A binding site made mostly of loops poses a chemical problem. Its polar groups already have partners in water, which a binder must replace, while any exposed nonpolar surface needs a closely fitting cover. Here the target is a DUF5648 domain-containing protein from Aspergillaceae, possibly just one domain of it, and the binder is a nanobody. The structures are computed, and each effect is judged by how a predictive model rates the interface, with nothing measured at the bench.

Target sequence: MVKYSNLFALITAAFGVTAAAAPTTSPSTPQPIVSLYRAFNPRIHDHFYTTNLAEYTNAVQNLGYSAEQTACRIHSTEQWATVPLYRLYSGSRTDHFYTTSAAERDSALQNSGYSDEGIAGYIYPADSSLRLPGLTPLYRLYSQQVMDHFFTVSQAERDNTIGRLGYYDEGIAGYVFPPE

Starting nanobody: QVQLQESGGGLVMTGGSLRLSCAVSGRNFRLESAAWFRQAPGKEREFVSGMRWDSGKIYSADSVKDRFTISRDKTKNTVYLQMNSLKPEDTAVYYCAAGVTDLRDTSPDAPITYYWGQGTQVTVSS

Residues are numbered sequentially along each chain, without an antibody numbering scheme. In the starting model, the target's W80 is surrounded by the binder's S33 and A35 in CDR1, F37 and F47 in the framework, R52 and Y59 in CDR2, and Y114 in CDR3. Binder R52, K57 and Y59 also engage target E78, while CDR3 reaches target S128 to L130. Each round mutates the reference, meaning the best design so far, and is compared with it.

Round 1 pairs A34W in CDR1 with R52E in CDR2, and scores far below the reference. No reliable pose emerges. Binder A34 only grazes target W80, but R52 forms a salt bridge with target E78, lies against W80 and hydrogen bonds to the backbone of Q79, W80 and T82. Glutamate cannot donate those bonds and would set like charges together, although the bulky new tryptophan may share the blame.

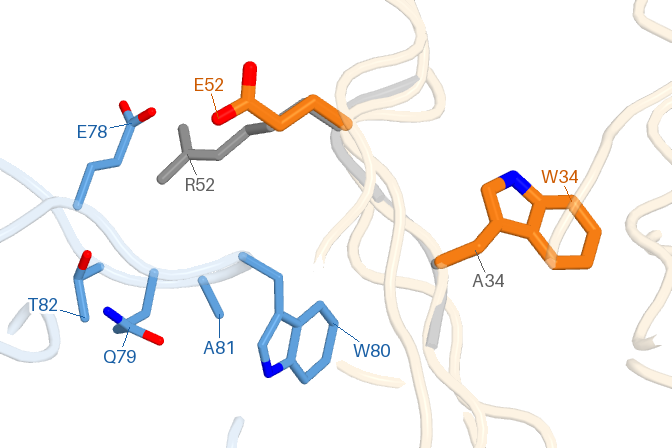
R52E and A34W overlaid on the earlier pose near target E78 to T82, with old side chains gray, new ones orange and target residues blue. Only one of the repeated predictions is pictured each time, with dashes for its possible hydrogen bonds; a bond that most other predictions lack is treated as absent in the text.

Round 2 combines A35F, R52V and T113Q, which are predicted to be strongly deleterious. The binding mode is again uncertain. Valine has neither the charge nor the reach of arginine, and phenylalanine may crowd target W80 where the small A35 fits against it. T113, in CDR3, only brushes target S129 beforehand. The three effects cannot be separated.

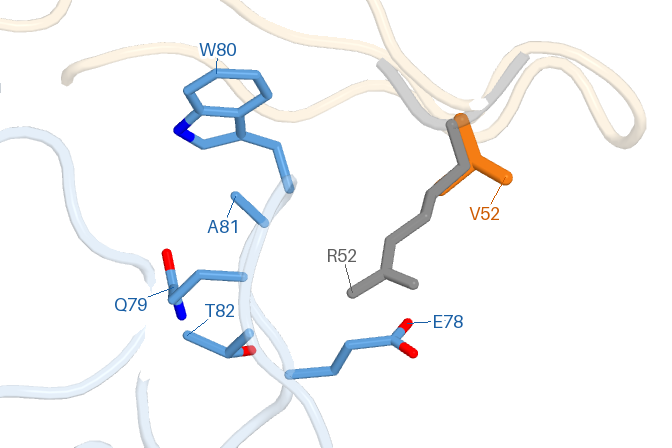
R52V overlaid on the earlier pose, with target E78 to T82.

In round 3, the CDR3 mutation D105S is predicted to be neutral. Neither side chain keeps a steady contact with the target, which may be why the charge is dispensable. The pose moves and binder W116 leaves target L130, but the starting design remains the reference.

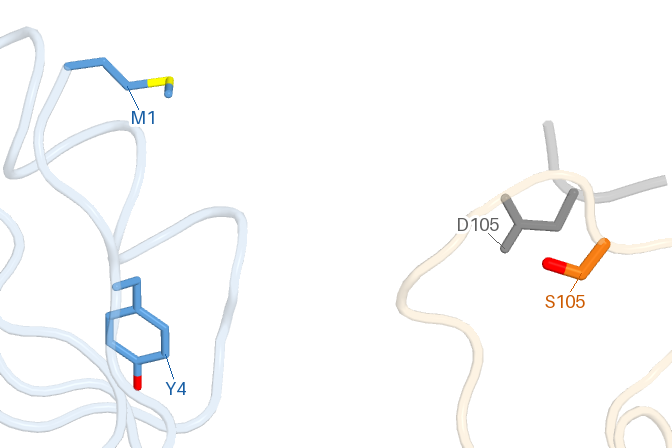
D105S, with target M1 and Y4.

Round 4 rewrites a stretch of CDR3 with T113S, Y114V and Y115G, and scores level with the reference. Binder Y114 rests against target W80, A81, S128 and L130, with a backbone hydrogen bond to S129; valine keeps only L130. Position 113 stays marginal and 115 stays out of contact. In the shifted pose, binder F37 gains target P133 and binder W116 trades L130 for R131, perhaps offsetting the losses. The mutations are not kept.

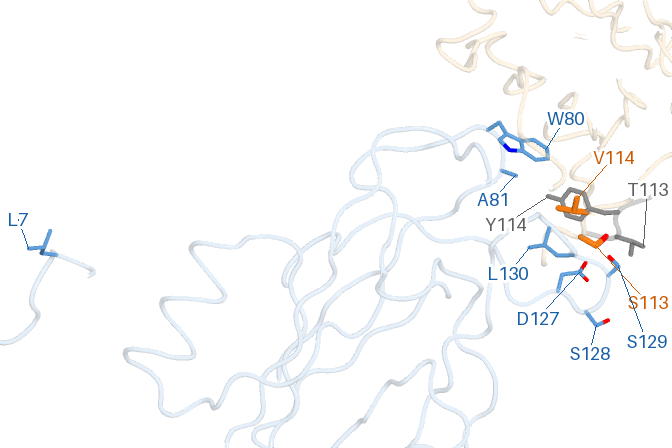
Y114V and T113S, with target residues including W80, A81 and D127 to L130.

S33G, in round 5, scores below the reference. Serine sits against target W80, whereas glycine hardly reaches it, and the pose shifts. Even a small side chain seems to help enclose the ring, and glycine may also loosen CDR1.

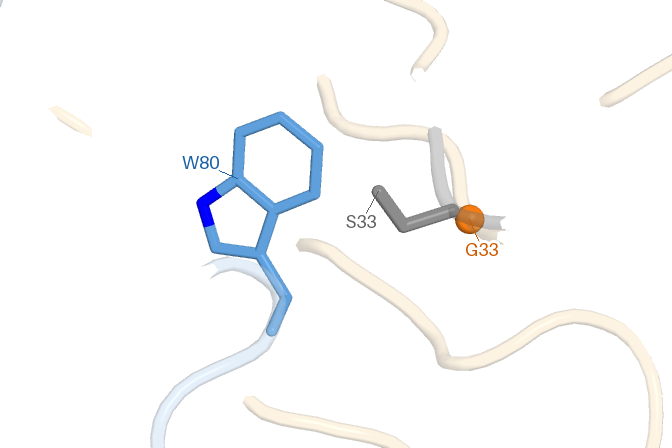
S33G beside target W80.

Round 6 introduces Y114R and Y115I, a pair predicted to be highly deleterious. The model cannot settle on a pose. Since binder Y115 has no steady target contact, a plausible cause is the positive charge brought next to the nonpolar target W80 and L130, though an effect of isoleucine on the loop is not excluded.

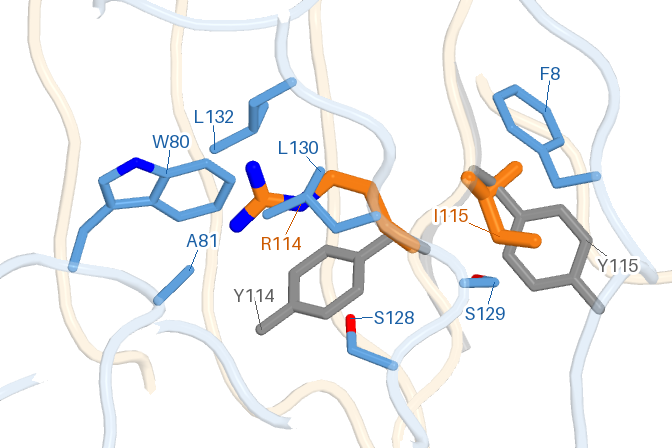
Y114R and Y115I overlaid on the earlier pose, with target residues including W80, A81 and S128 to L130.

Round 7 makes Y114G alone, which scores above the reference. The tyrosine's packing disappears, but in a shifted pose the backbone at 114 hydrogen bonds to target D127 as well as S129. Glycine may let CDR3 settle against this target loop, showing how a main chain can do useful work without a side chain. This design becomes the reference, and in it binder T113 also hydrogen bonds to target D127.

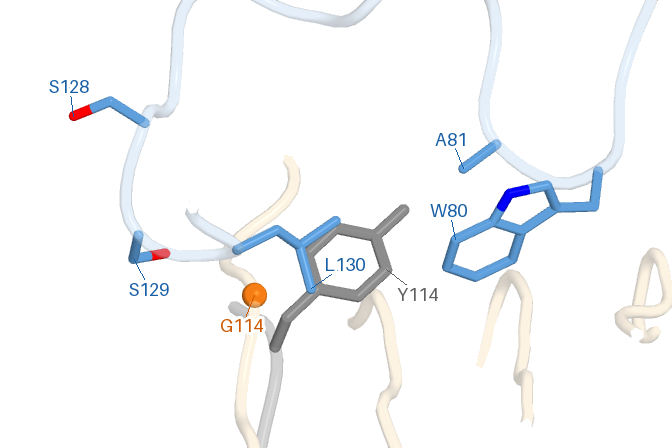
Y114G, with target W80, A81 and S128 to L130.

T113Y is predicted to be neutral in round 8. Tyrosine gives up the hydrogen bond to target D127 and only skims D127 and S129. A new contact between binder R45 and target P133 may compensate. Threonine stays.

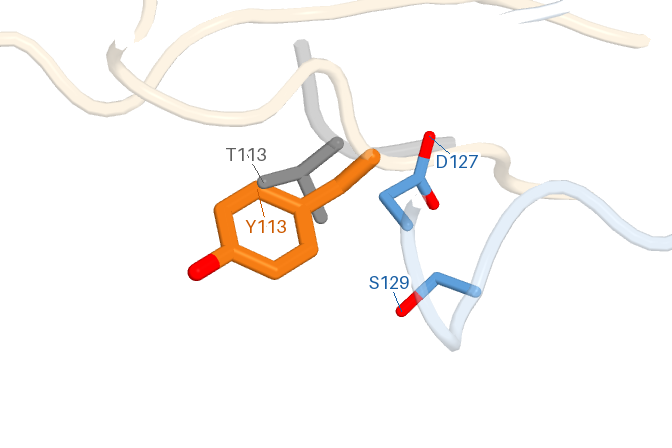
T113Y, with target D127 and S129.

With G50H in CDR2, round 9 falls far below the reference. Binder G50 lies just at the edge of target W80, and with histidine there the complex has no dependable pose. As this is a single mutation, the effect belongs to position 50: probably the missing side chain leaves room that the tryptophan needs.

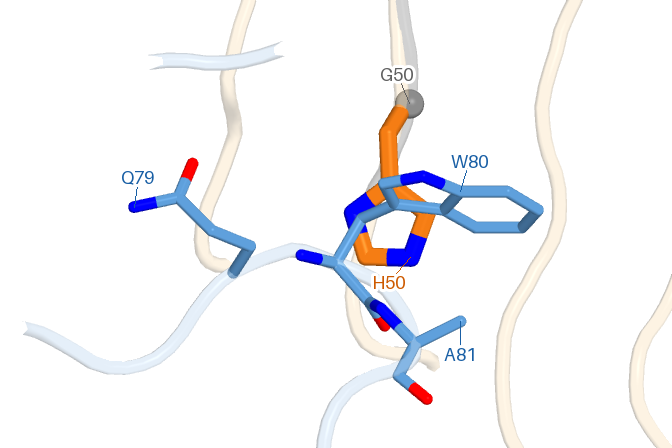
G50H overlaid on the earlier pose, with target Q79, W80 and A81.

Round 10 tries G114M, and it is predicted to be deleterious. Methionine touches target W80 and L130, but the backbone hydrogen bonds to D127 and S129 are gone. Packing by this flexible side chain apparently does not repay their loss.

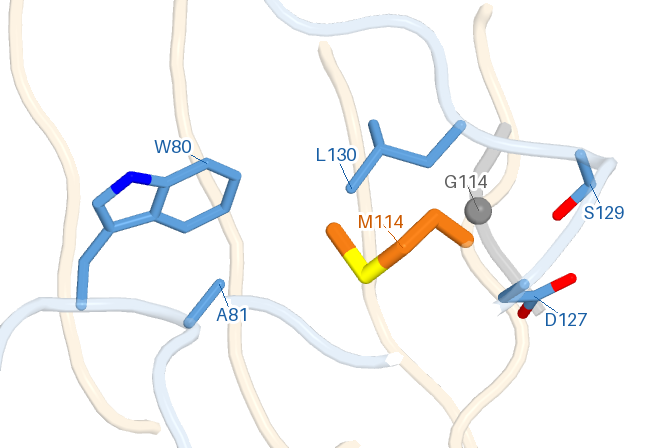
G114M, with target W80, A81, D127, S129 and L130.

In round 11, T113N scores below the reference. Asparagine loses the hydrogen bond to target D127 and makes only glancing contact with D127 and S129. Tyrosine loses the same bond without penalty, so that loss alone does not explain the result.

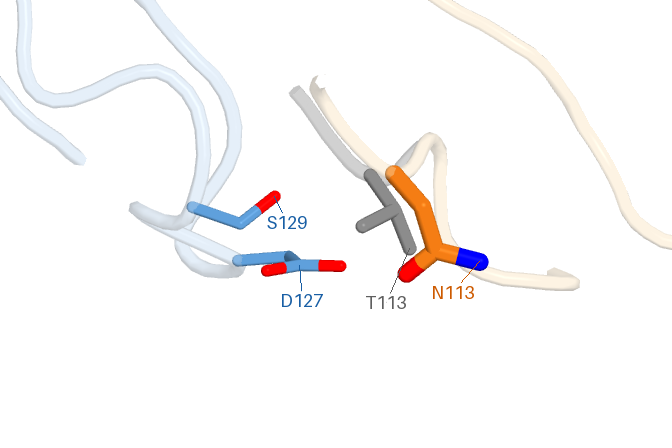
T113N, with target D127 and S129.

Round 12 places two aromatics in CDR3, P111F and G114W, and together they are predicted to be beneficial. Binder P111 has no steady contact, whereas phenylalanine lies across target D127, S128 and S129. W114 covers target W80, A81 and L130 and retains the backbone hydrogen bond to S129, though not the one to D127.

The pose adjusts so that binder I112 pairs backbone to backbone with target D127 and rests on S128, while binder S33 exchanges packing against target W80 for a hydrogen bond to its backbone. Unlike the methionine variant, this design adds nonpolar cover while keeping the main chain bonded, a likely reason for the gain. Neither mutation can be credited alone, and both enter the reference.

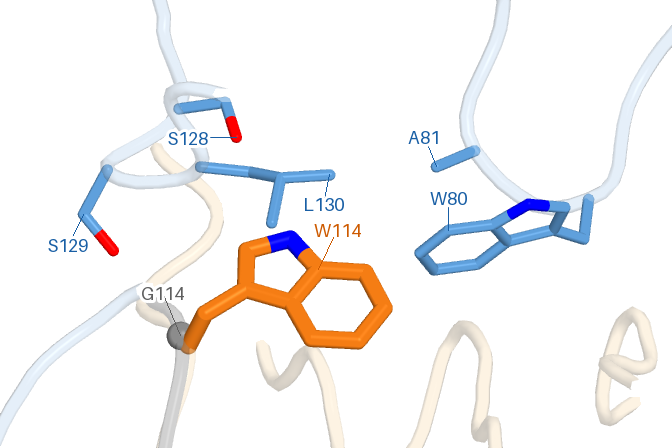
G114W, with the old binder overlaid on the new pose near target W80, A81 and S128 to L130.

Round 13 alters CDR2 with R52S, I58S and Y59D, and scores far below the reference. No trustworthy pose remains. Binder I58 has no steady contact, but Y59 hydrogen bonds to target E78 and lines E78, Q79 and W80. Removing it along with R52 strips away much of the support for that loop, and aspartate may repel E78.

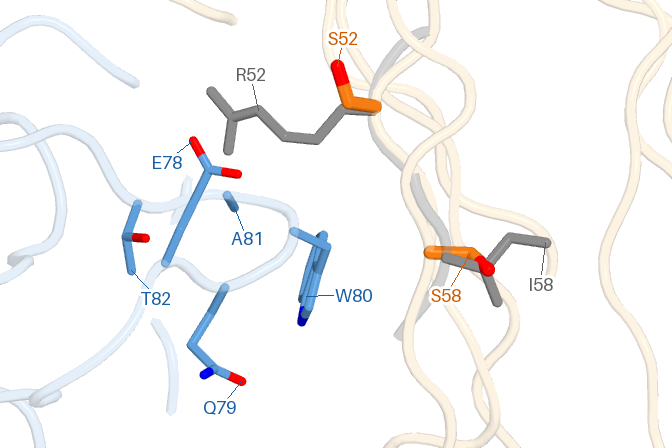
R52S and I58S overlaid on the earlier pose, with target E78 to T82.

For T106S, in round 14, the prediction is neutral. The pose shifts, but this CDR3 position has no steady target contact with or without its methyl group. The reference is unchanged.

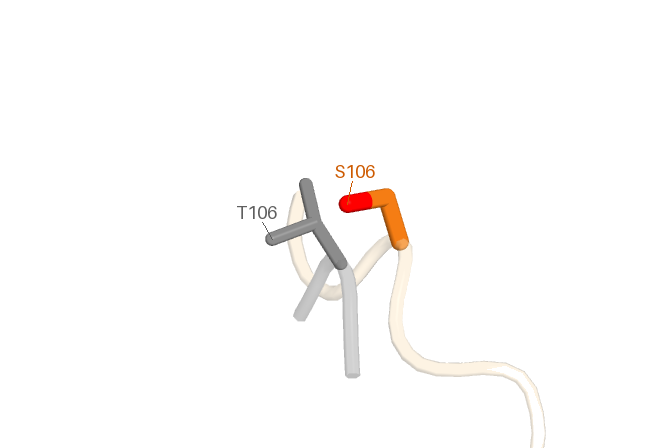
T106S, with no target residue close enough to be drawn.

Round 15 joins G50N to I58P, and the prediction is strongly deleterious. The binder cannot be placed with confidence. Asparagine may intrude on target W80, as suggested for histidine, while proline, though outside the interface, could distort the strand carrying binder Y59.

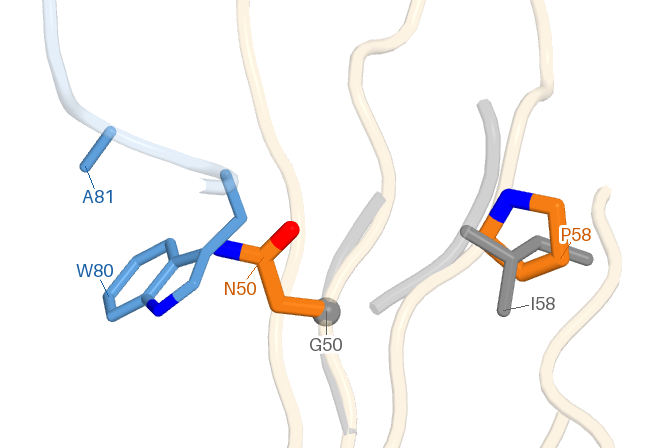
G50N and I58P overlaid on the earlier pose, with target W80 and A81.

Round 16 brings together E32K in CDR1 with R104G and T106S in CDR3, and scores above the reference. None of these positions holds a steady target contact before or after. The pose shifts, and binder R52 even loses its hydrogen bond to the backbone of target W80, so these contacts do not explain the gain. T106S is neutral alone, which hints at an indirect effect of the other two on loop shape or charge distribution. All three are carried forward.

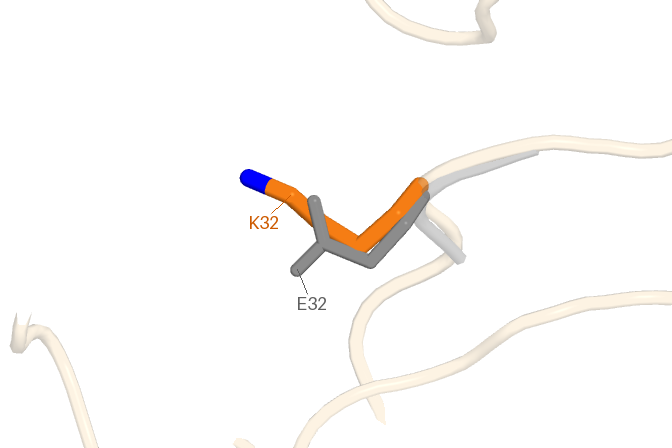
E32K, with no target residue close enough to be drawn.

The combination of G50A, Y59S and F111L in round 17 scores far below the reference. It yields no convincing pose. Alanine adds bulk beside target W80, serine is probably too short to replace tyrosine at target E78, and leucine lacks the flat face that F111 presents to target D127 to S129. Any of these could contribute.

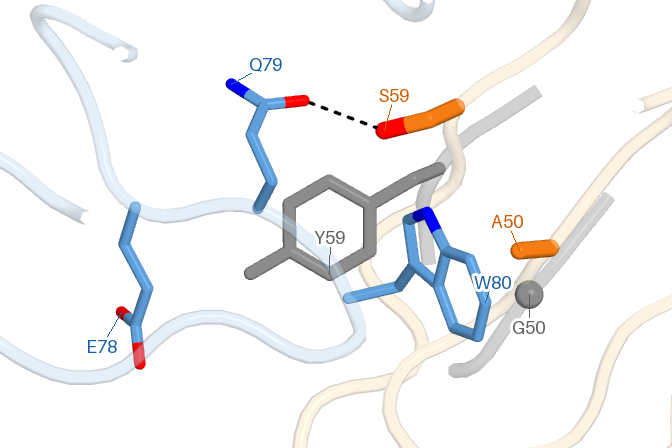
Y59S and G50A, with target E78, Q79 and W80.

Round 18 makes Y59I and W114Q, predicted to be severely deleterious. Once more the pose is unresolved. Isoleucine cannot hydrogen bond to target E78, and glutamine replaces a ring that covers target W80, A81 and L130 and, in this reference, hydrogen bonds to S128. Losing two aromatic neighbors of W80 together plausibly undoes its enclosure.

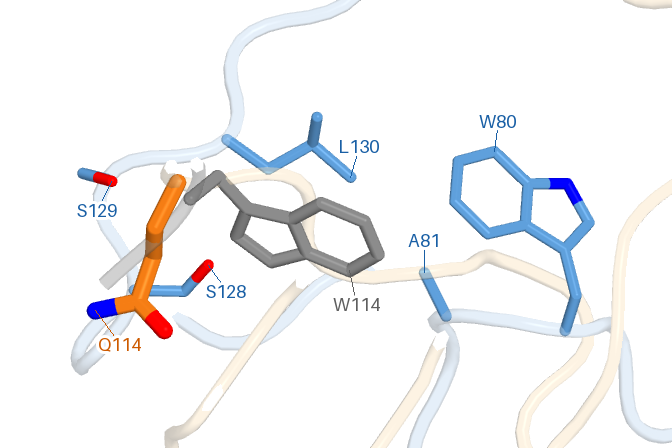
W114Q overlaid on the earlier pose, with target W80, A81 and S128 to L130.

The best design overall is therefore that of round 16, which differs from the start by E32K, R104G, T106S, P111F and Y114W. It scores far above the starting nanobody, and its interface is predicted with confidence. In this model CDR3 also reaches a further patch: binder P108 rests on target A102, and binder D109 hydrogen bonds to target S101 and the backbone of A102 and A103.

Final nanobody: QVQLQESGGGLVMTGGSLRLSCAVSGRNFRLKSAAWFRQAPGKEREFVSGMRWDSGKIYSADSVKDRFTISRDKTKNTVYLQMNSLKPEDTAVYYCAAGVTDLGDSSPDAFITWYWGQGTQVTVSS

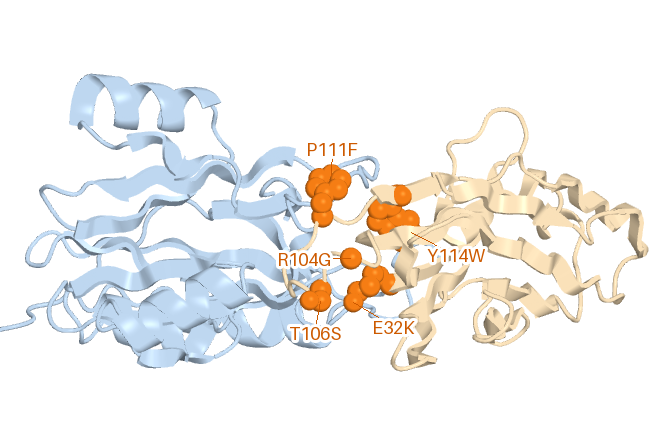
The whole final complex, with the target pale blue, the binder pale orange and side chains that differ from the start as orange spheres.

What the predictions favor against this target is, above all, a fitted pocket for its W80. The binder builds it from small residues at 33 and 35, glycine at 50, and aromatic walls at 37, 47, 59 and 114. Beside it, target E78 and the nearby backbone are served by a long cationic donor, R52, and an aromatic hydroxyl, Y59. Every variant replacing either scores far lower, although always with other mutations present.

Along target D127 to L130, the predictions favor a CDR3 that keeps its backbone hydrogen bonds, either with glycine at 114 or, better, with tryptophan there and phenylalanine at 111. They argue against adding a side chain at 50, removing the one at 33, or using asparagine at 113 or methionine at 114. With less certainty, they also disfavor acidic residues facing target E78 and long polar side chains at binder position 114.